Student: The target is VPS35 homolog B from Pentapetalae, possibly just one domain of it: MVVASNADLGSKPPSSALSVRFQTVETLSNISAPELALQLFLQCAEAANDCDLEPVAYVFFTQAFILYEEEISDSRAQITAIHLIIETLQRMHVFGVENRDTLTHKATRYSAKLLKKPDQ

The starting nanobody, numbered sequentially along its chain, is: QVQLQESGGGLVQAGGSLRLSCAASGRTSSIFLVGWFRQAPGTEREFVAAILWSDGSTYYADSVKGRFTISIDKAKNTVYLQMNSLKPEDTAVYYCAAFVRLSRTRLSNYWGQGTQVTVSS

Here is the predicted structure of the unmutated complex.
Amino acid sequence: MVVASNADLGSKPPSSALSVRFQTVETLSNISAPELALQLFLQCAEAANDCDLEPVAYVFFTQAFILYEEEISDSRAQITAIHLIIETLQRMHVFGVENRDTLTHKATRYSAKLLKKPDQ
Amino acid sequence: QVQLQESGGGLVQAGGSLRLSCAASGRTSSIFLVGWFRQAPGTEREFVAAILWSDGSTYYADSVKGRFTISIDKAKNTVYLQMNSLKPEDTAVYYCAAFVRLSRTRLSNYWGQGTQVTVSS
Repeated sequence: MVVASNADLGSKPPSSALSVRFQTVETLSNISAPELALQLFLQCAEAANDCDLEPVAYVFFTQAFILYEEEISDSRAQITAIHLIIETLQRMHVFGVENRDTLTHKATRYSAKLLKKPDQ
Repeated sequence: QVQLQESGGGLVQAGGSLRLSCAASGRTSSIFLVGWFRQAPGTEREFVAAILWSDGSTYYADSVKGRFTISIDKAKNTVYLQMNSLKPEDTAVYYCAAFVRLSRTRLSNYWGQGTQVTVSS
């Protein structure tokens, strides 16, 4: 298994990039740095999107939300993560209406929660 | 906790057909997706086809659409790849991979050892 932590994963042909990201999924789940793991799961979602693999893209994207909900408690890290989630979703086209609406509403809800908090 | 064993590879002439099998064993109830990938010498492993375990929805790389069919026999915990109208460029080692949920926050995947498909012109 290749442990990938570099930005070059996104520069390979989509089919090859997806294979590399699949090989690293278990390693991502075991990383003690949830902000990095979230970022890498979003990269996996984009690779799946580029290969028209909606269910794989949905699993990776929702895994990013699970990490956000369960492992990221620092408000500055939350702001960074939710911006990355929104930007990533905006670049993706694979989701049908229901899945896209579900993910968009979730991102909007979390973004709204952060706007109501004092700066921490 | 999931083991995968591919079979069905071999040598076939262009235009021919092969059926690959991927038999899953172990904790198969945690599988939600199985995919086929292939790797030709000197290239990176690439996506071929995938199937959702729950409802049987299928997905294909553009290069194989209309020629390959992925299917599942849940009773045997086996996923098949029917490969028709084979071309020399389909020559590769074919791997199956199972995507599993280990817990709410943990995903994993498991790979078989691969089966060689050689398509001669």

Tutor: The structures and binding effects here are all computed, and would need confirming by experiment.

Student: Does the nanobody bind better with Leu52→Phe + Arg104→Thr?

Tutor: No, it is predicted to bind worse. In the starting design, our template, Leu52 in CDR2 rests against target Pro55, while Arg104 in CDR3 lies against target Ile66 and forms salt bridges with Glu69 and Glu70. The mutant has no reliably placed complex. Removing a positive charge beside those glutamates is a plausible cost, but either mutation could be responsible.

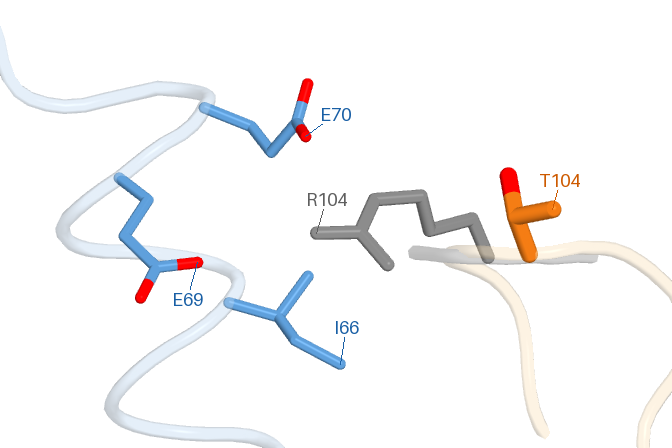
Arg104→Thr is overlaid on the template's pose, with the old side chain gray, the new one orange, and target Ile66, Glu69 and Glu70 blue. These views use one predicted model apiece and draw its polar contacts as dashes; the text counts only contacts that most of the models share.

Student: What is the net effect of Ser108→Trp on the template?

Tutor: A net loss in predicted binding. Ser108 in CDR3 hydrogen-bonds to target Glu26. Tryptophan replaces that small hydroxyl group with a bulky ring system that may not fit, although the mutant's position on the target is too uncertain to show this.

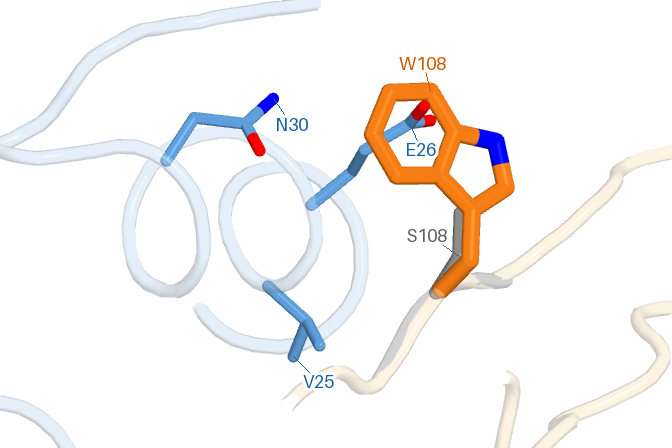
Ser108→Trp is overlaid on the template's pose beside target Val25, Glu26 and Asn30.

Student: Would Arg106→Tyr compromise the nanobody's hold?

Tutor: Yes, the hold is expected to weaken. Arg106 in CDR3 donates a hydrogen bond to the backbone of target Ser29. No dependable binding arrangement emerges with tyrosine, so I can only suggest that a stiff ring suits this spot less than a flexible, positive side chain.

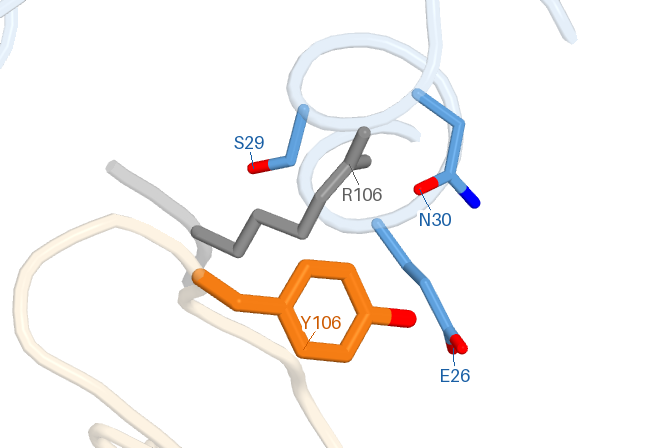
Arg106→Tyr is superimposed on the template's pose near target Glu26, Ser29 and Asn30.

Student: Is the Arg101→Thr mutant an improvement over the template?

Tutor: No, the prediction is a step backward. Arg101 in CDR3 hydrogen-bonds to target Gln63, and threonine is probably too short to span that gap. That remains an inference, since it is unclear how the mutant would sit.

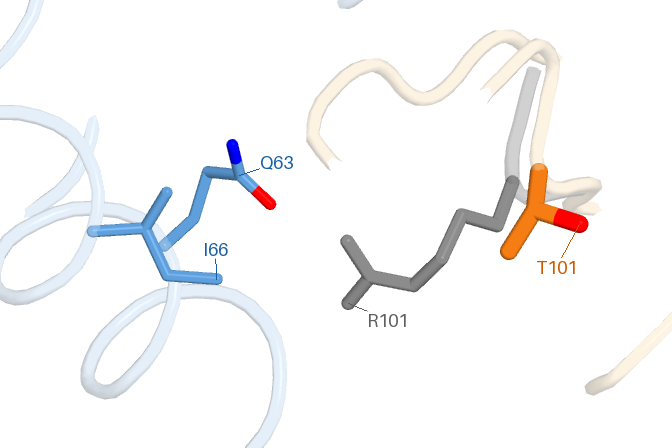
Arg101→Thr is laid over the template's pose with target Gln63 and Ile66.

Student: Does Asn109→Arg make it bind better?

Tutor: No, modelled binding gets worse. Asn109 in CDR3 makes a hydrogen bond to the backbone of target Phe22. Such a bond needs the right distance and angle, which a compact amide may meet more easily than a long arginine. The mutant's placement is too doubtful to read contacts from.

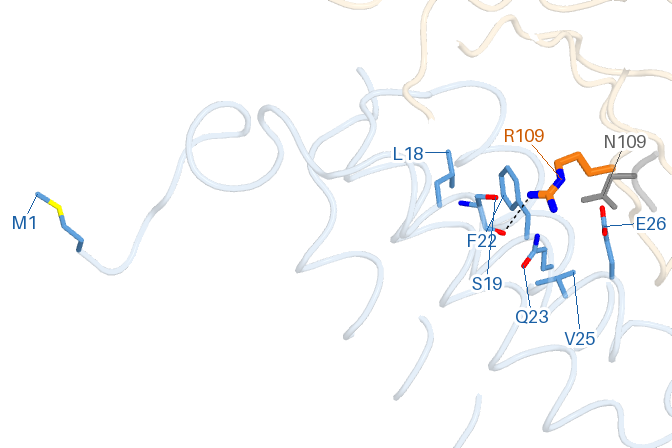
Asn109→Arg is shown with nearby target residues including Phe22, Gln23, Val25 and Glu26.

Student: What does Leu33→Gly + Leu52→Asp do to binding overall?

Tutor: It gives a computed net loss, so the starting design remains the template. Leu33 in CDR1 touches target Val56, and Leu52 touches the neighbouring Pro55. Glycine removes one hydrophobic side chain, and aspartate puts a charge by a nonpolar surface. Either could hurt, and the mutant has no trustworthy pose to inspect.

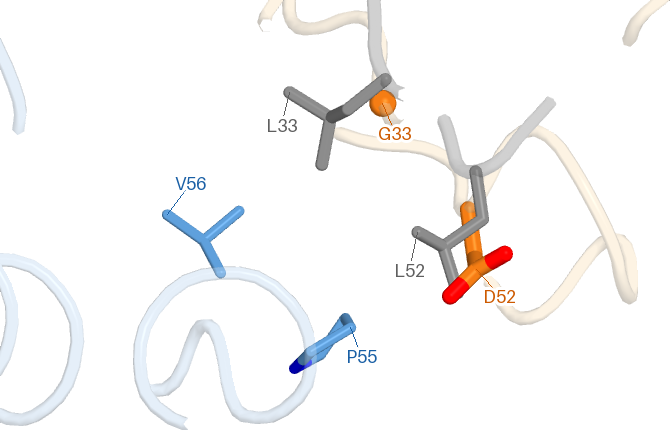
Leu33→Gly + Leu52→Asp is shown with target Pro55 and Val56.

Student: Is Phe99→Leu likely to loosen the hold?

Tutor: Unlikely; the predicted hold tightens greatly, and this mutant becomes the template. Phe99 in CDR3 sits against target Phe22, Val25 and Phe60, and leucine keeps contact with both aromatic rings. Elsewhere, nanobody Phe32 now reaches target Pro55, Leu107 reaches target Val59, and Asn109 settles against target Phe22. Perhaps the smaller hydrophobic residue lets the surrounding loops seat better. Arg106 loses its bond to target Ser29, so that bond looks dispensable.

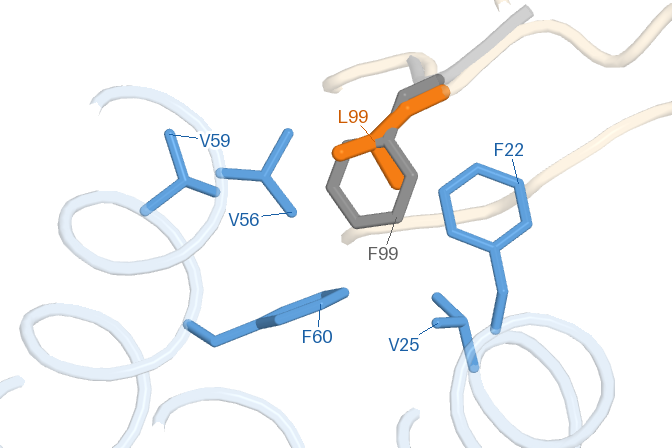
Phe99→Leu is shown among target Phe22, Val25, Val56, Val59 and Phe60.

Student: Does Leu107→Val improve on this new template?

Tutor: No, it is a large predicted step backward. Leu107 in CDR3 contacts target Val59, Phe60 and Gln63, and its backbone hydrogen-bonds to target Ser29. Valine retains only the Gln63 contact. Although also hydrophobic, it is shorter and branches next to the backbone, so reach and shape seem to matter here.

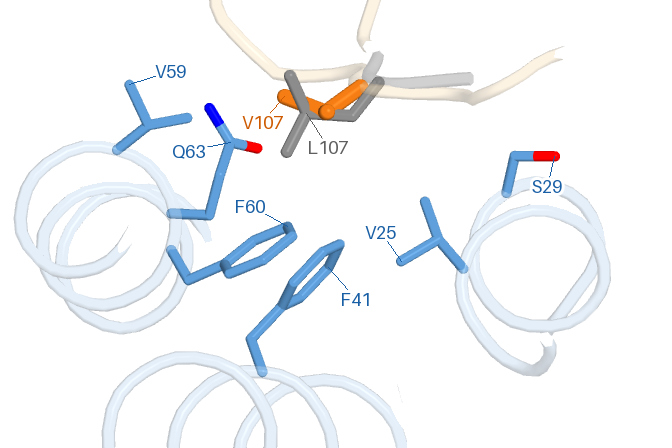
Leu107→Val is shown with target Val25, Ser29, Phe41, Val59, Phe60 and Gln63.

Student: Does binding go up with Ala97→Tyr?

Tutor: No, it is expected to fall sharply. At the base of CDR3, both alanine and tyrosine touch target Phe22. With tyrosine, however, nanobody Leu99 loses that ring, and framework Phe47 loses both its packing and its backbone-to-backbone hydrogen bond with target Ser15. The extra bulk may wedge the surfaces apart, so we keep alanine.

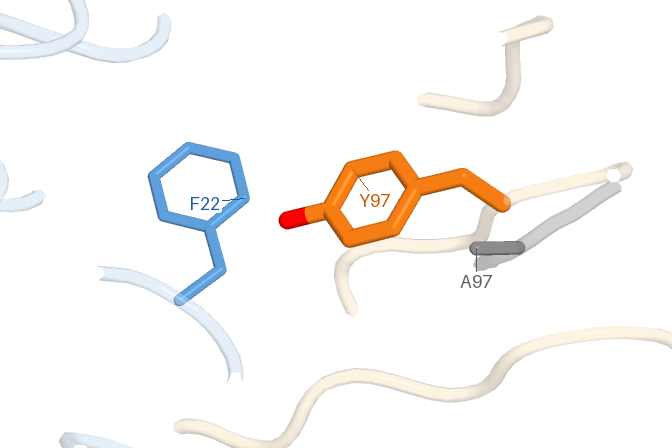
Ala97→Tyr is shown next to target Phe22.

Student: What is the net effect when the template takes Phe32→Ile + Leu33→Ile?

Tutor: A net gain in predicted binding, and both mutations join the template. In CDR1, Phe32 touches target Pro55 and Val59, whereas Ile32 keeps just Val59. Ile33 meets target Val56 as leucine does. Farther away, nanobody Asn109 gains a hydrogen bond to the backbone of target Glu26. Branched aliphatic side chains may fit these valines well, but neither mutation can be credited alone.

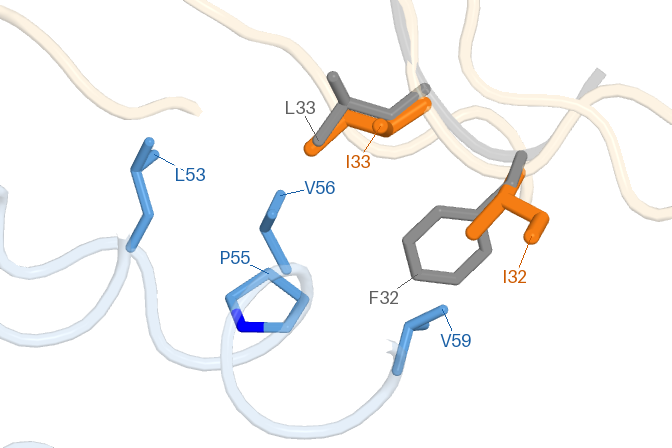
Phe32→Ile + Leu33→Ile is shown with target Leu53, Pro55, Val56 and Val59.

Student: Would Ala98→Ile + Arg101→Gln compromise the grip?

Tutor: Yes, severely, according to the prediction. Position 98 in CDR3 only grazes target Phe22 with either side chain, and Gln101 hydrogen-bonds to target Gln63 just as arginine does. The contacts don't explain this loss. Added bulk at 98 or lost charge at 101 might, but the pair can't be separated.

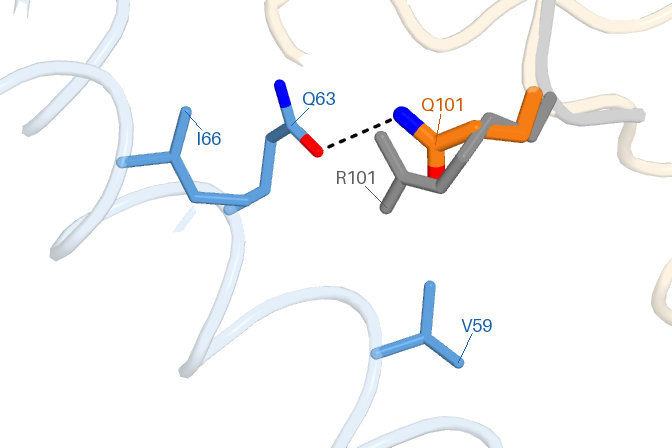
Arg101→Gln is shown beside target Val59, Gln63 and Ile66.

Student: Is the Tyr59→Gly mutant better than the template?

Tutor: Yes, it is a predicted improvement, and we carry it forward. Nanobody Tyr59 in CDR2 lies against target Leu53 and Pro55, while glycine merely brushes Leu53. Elsewhere, Ile33 gains contact with target Val59, framework Glu46 hydrogen-bonds to target Ser15, and the Arg104 backbone bonds to target Gln63. In exchange, Thr105 leaves target Ile66, and Leu107 gives up target Val59 and its bond to Ser29. Removing the ring may let the nanobody settle into a better overall fit.

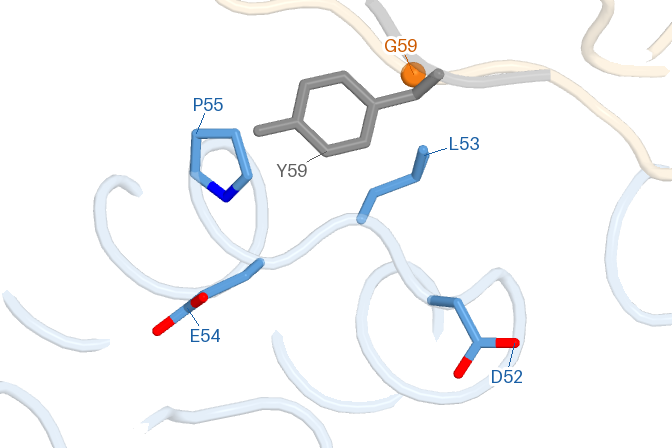
Tyr59→Gly is shown with target Asp52, Leu53, Glu54 and Pro55.

Student: Does Arg106→Lys strengthen binding?

Tutor: No, computed binding stays about the same, and the template keeps arginine. Arg106 now hydrogen-bonds to the backbone of target Ile31. Lysine only skims target Ser29 and Gln63, and nanobody Asn109 stops packing against target Glu26. Those lost contacts apparently add little. Given the earlier tyrosine result, flexibility or positive charge may count for more, though the templates differ.

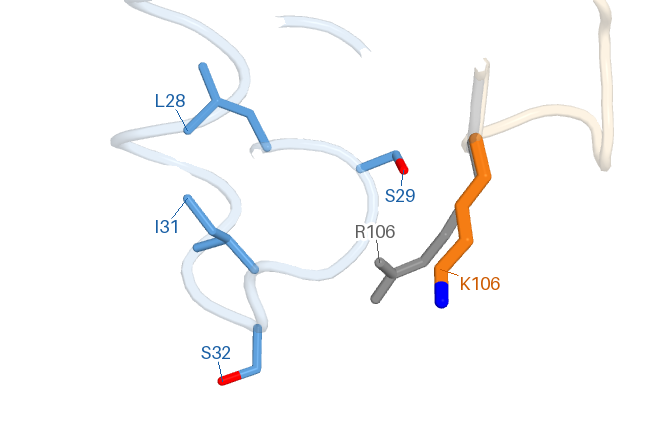
Arg106→Lys is shown near target Leu28, Ser29, Ile31 and Ser32.

Student: What is the net result of Leu99→Tyr?

Tutor: A large net loss in modelled binding. In the current template, Leu99 nestles against target Phe22, Val25 and Phe60. Tyrosine keeps those partners and even adds a hydrogen bond to the Phe22 backbone, but nanobody Ile32 loses target Val59. Since phenylalanine also does much worse than leucine, an aromatic ring is probably too bulky here, and an extra bond doesn't compensate.

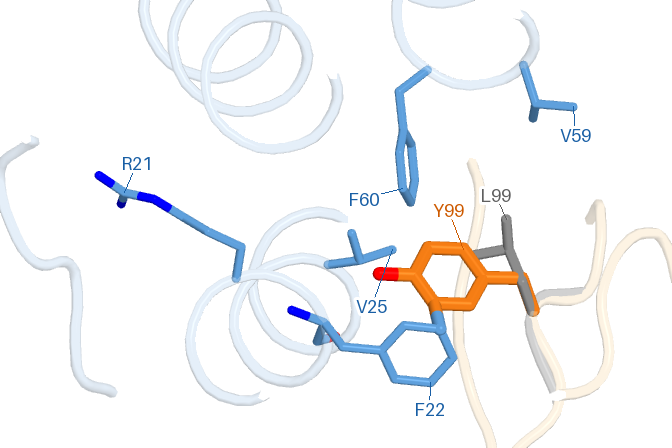
Leu99→Tyr is shown among target Arg21, Phe22, Val25, Val59 and Phe60.

Student: Would Arg104→Tyr weaken the hold?

Tutor: Yes, it is predicted to. Arg104 lies along target Ile66 and Glu70, pairs its charge with Glu70, and bonds through its backbone to target Gln63. Tyrosine preserves the packing but neither polar interaction. Nanobody Thr105 regains target Ile66 while losing Leu67 and Glu71, including a hydrogen bond to the latter. This acidic stretch of helix seems to prefer a positive partner, which also fits the earlier mutant containing Arg104→Thr.

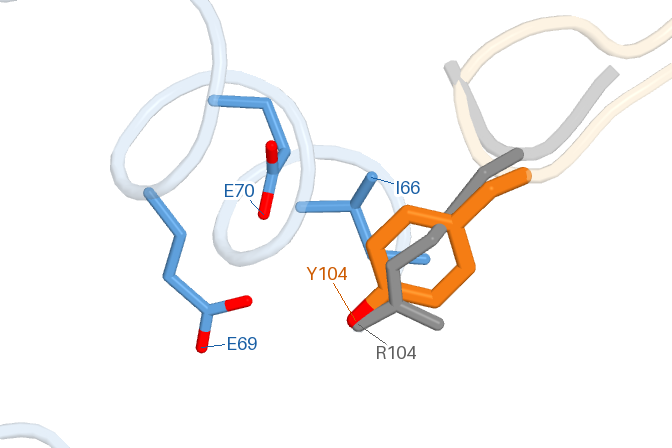
Arg104→Tyr is shown with target Ile66, Glu69 and Glu70.

Student: Which design comes out best overall?

Tutor: The one carrying Phe32→Ile + Leu33→Ile + Tyr59→Gly + Phe99→Leu. It has a confidently modelled interface and is predicted to bind far better than the start: QVQLQESGGGLVQAGGSLRLSCAASGRTSSIIIVGWFRQAPGTEREFVAAILWSDGSTGYADSVKGRFTISIDKAKNTVYLQMNSLKPEDTAVYYCAALVRLSRTRLSNYWGQGTQVTVSS

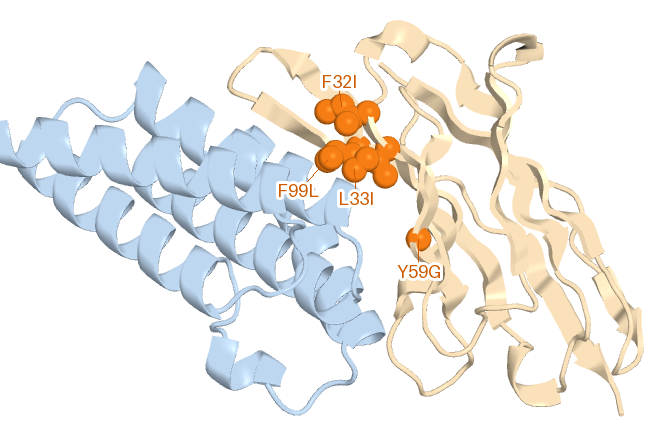
The whole final complex is shown with the target pale blue, the nanobody pale orange, and side chains that differ from the start as orange spheres.

Student: So what does this target want from a binder?

Tutor: The predictions favor hydrophobic side chains of modest size against its nonpolar helical surface. On the nanobody, that means leucine at 99 facing target Phe22, Val25 and Phe60, a small alanine at 97, and leucine's reach at 107, which ends up against target Phe41 and Gln63. They also favor the isoleucine pair at 32 and 33 over target Val56 and Val59, and glycine rather than tyrosine at nanobody position 59.

Around that core, they favor keeping positive Arg104 opposite target Glu70, long Arg101 by target Gln63, and compact, polar Ser108 and Asn109, with arginine or lysine at 106. Framework Phe37, Glu44, Arg45, Glu46, Phe47 and Trp111 also meet the target between Lys12 and Phe22, though no mutant tests them.

The predictions argue against aromatic rings at nanobody positions 97, 99, 104, 106 and 108, against shortening 101 or 107, against arginine at 109, and against stripping the hydrophobic side chains from 33 and 52 together.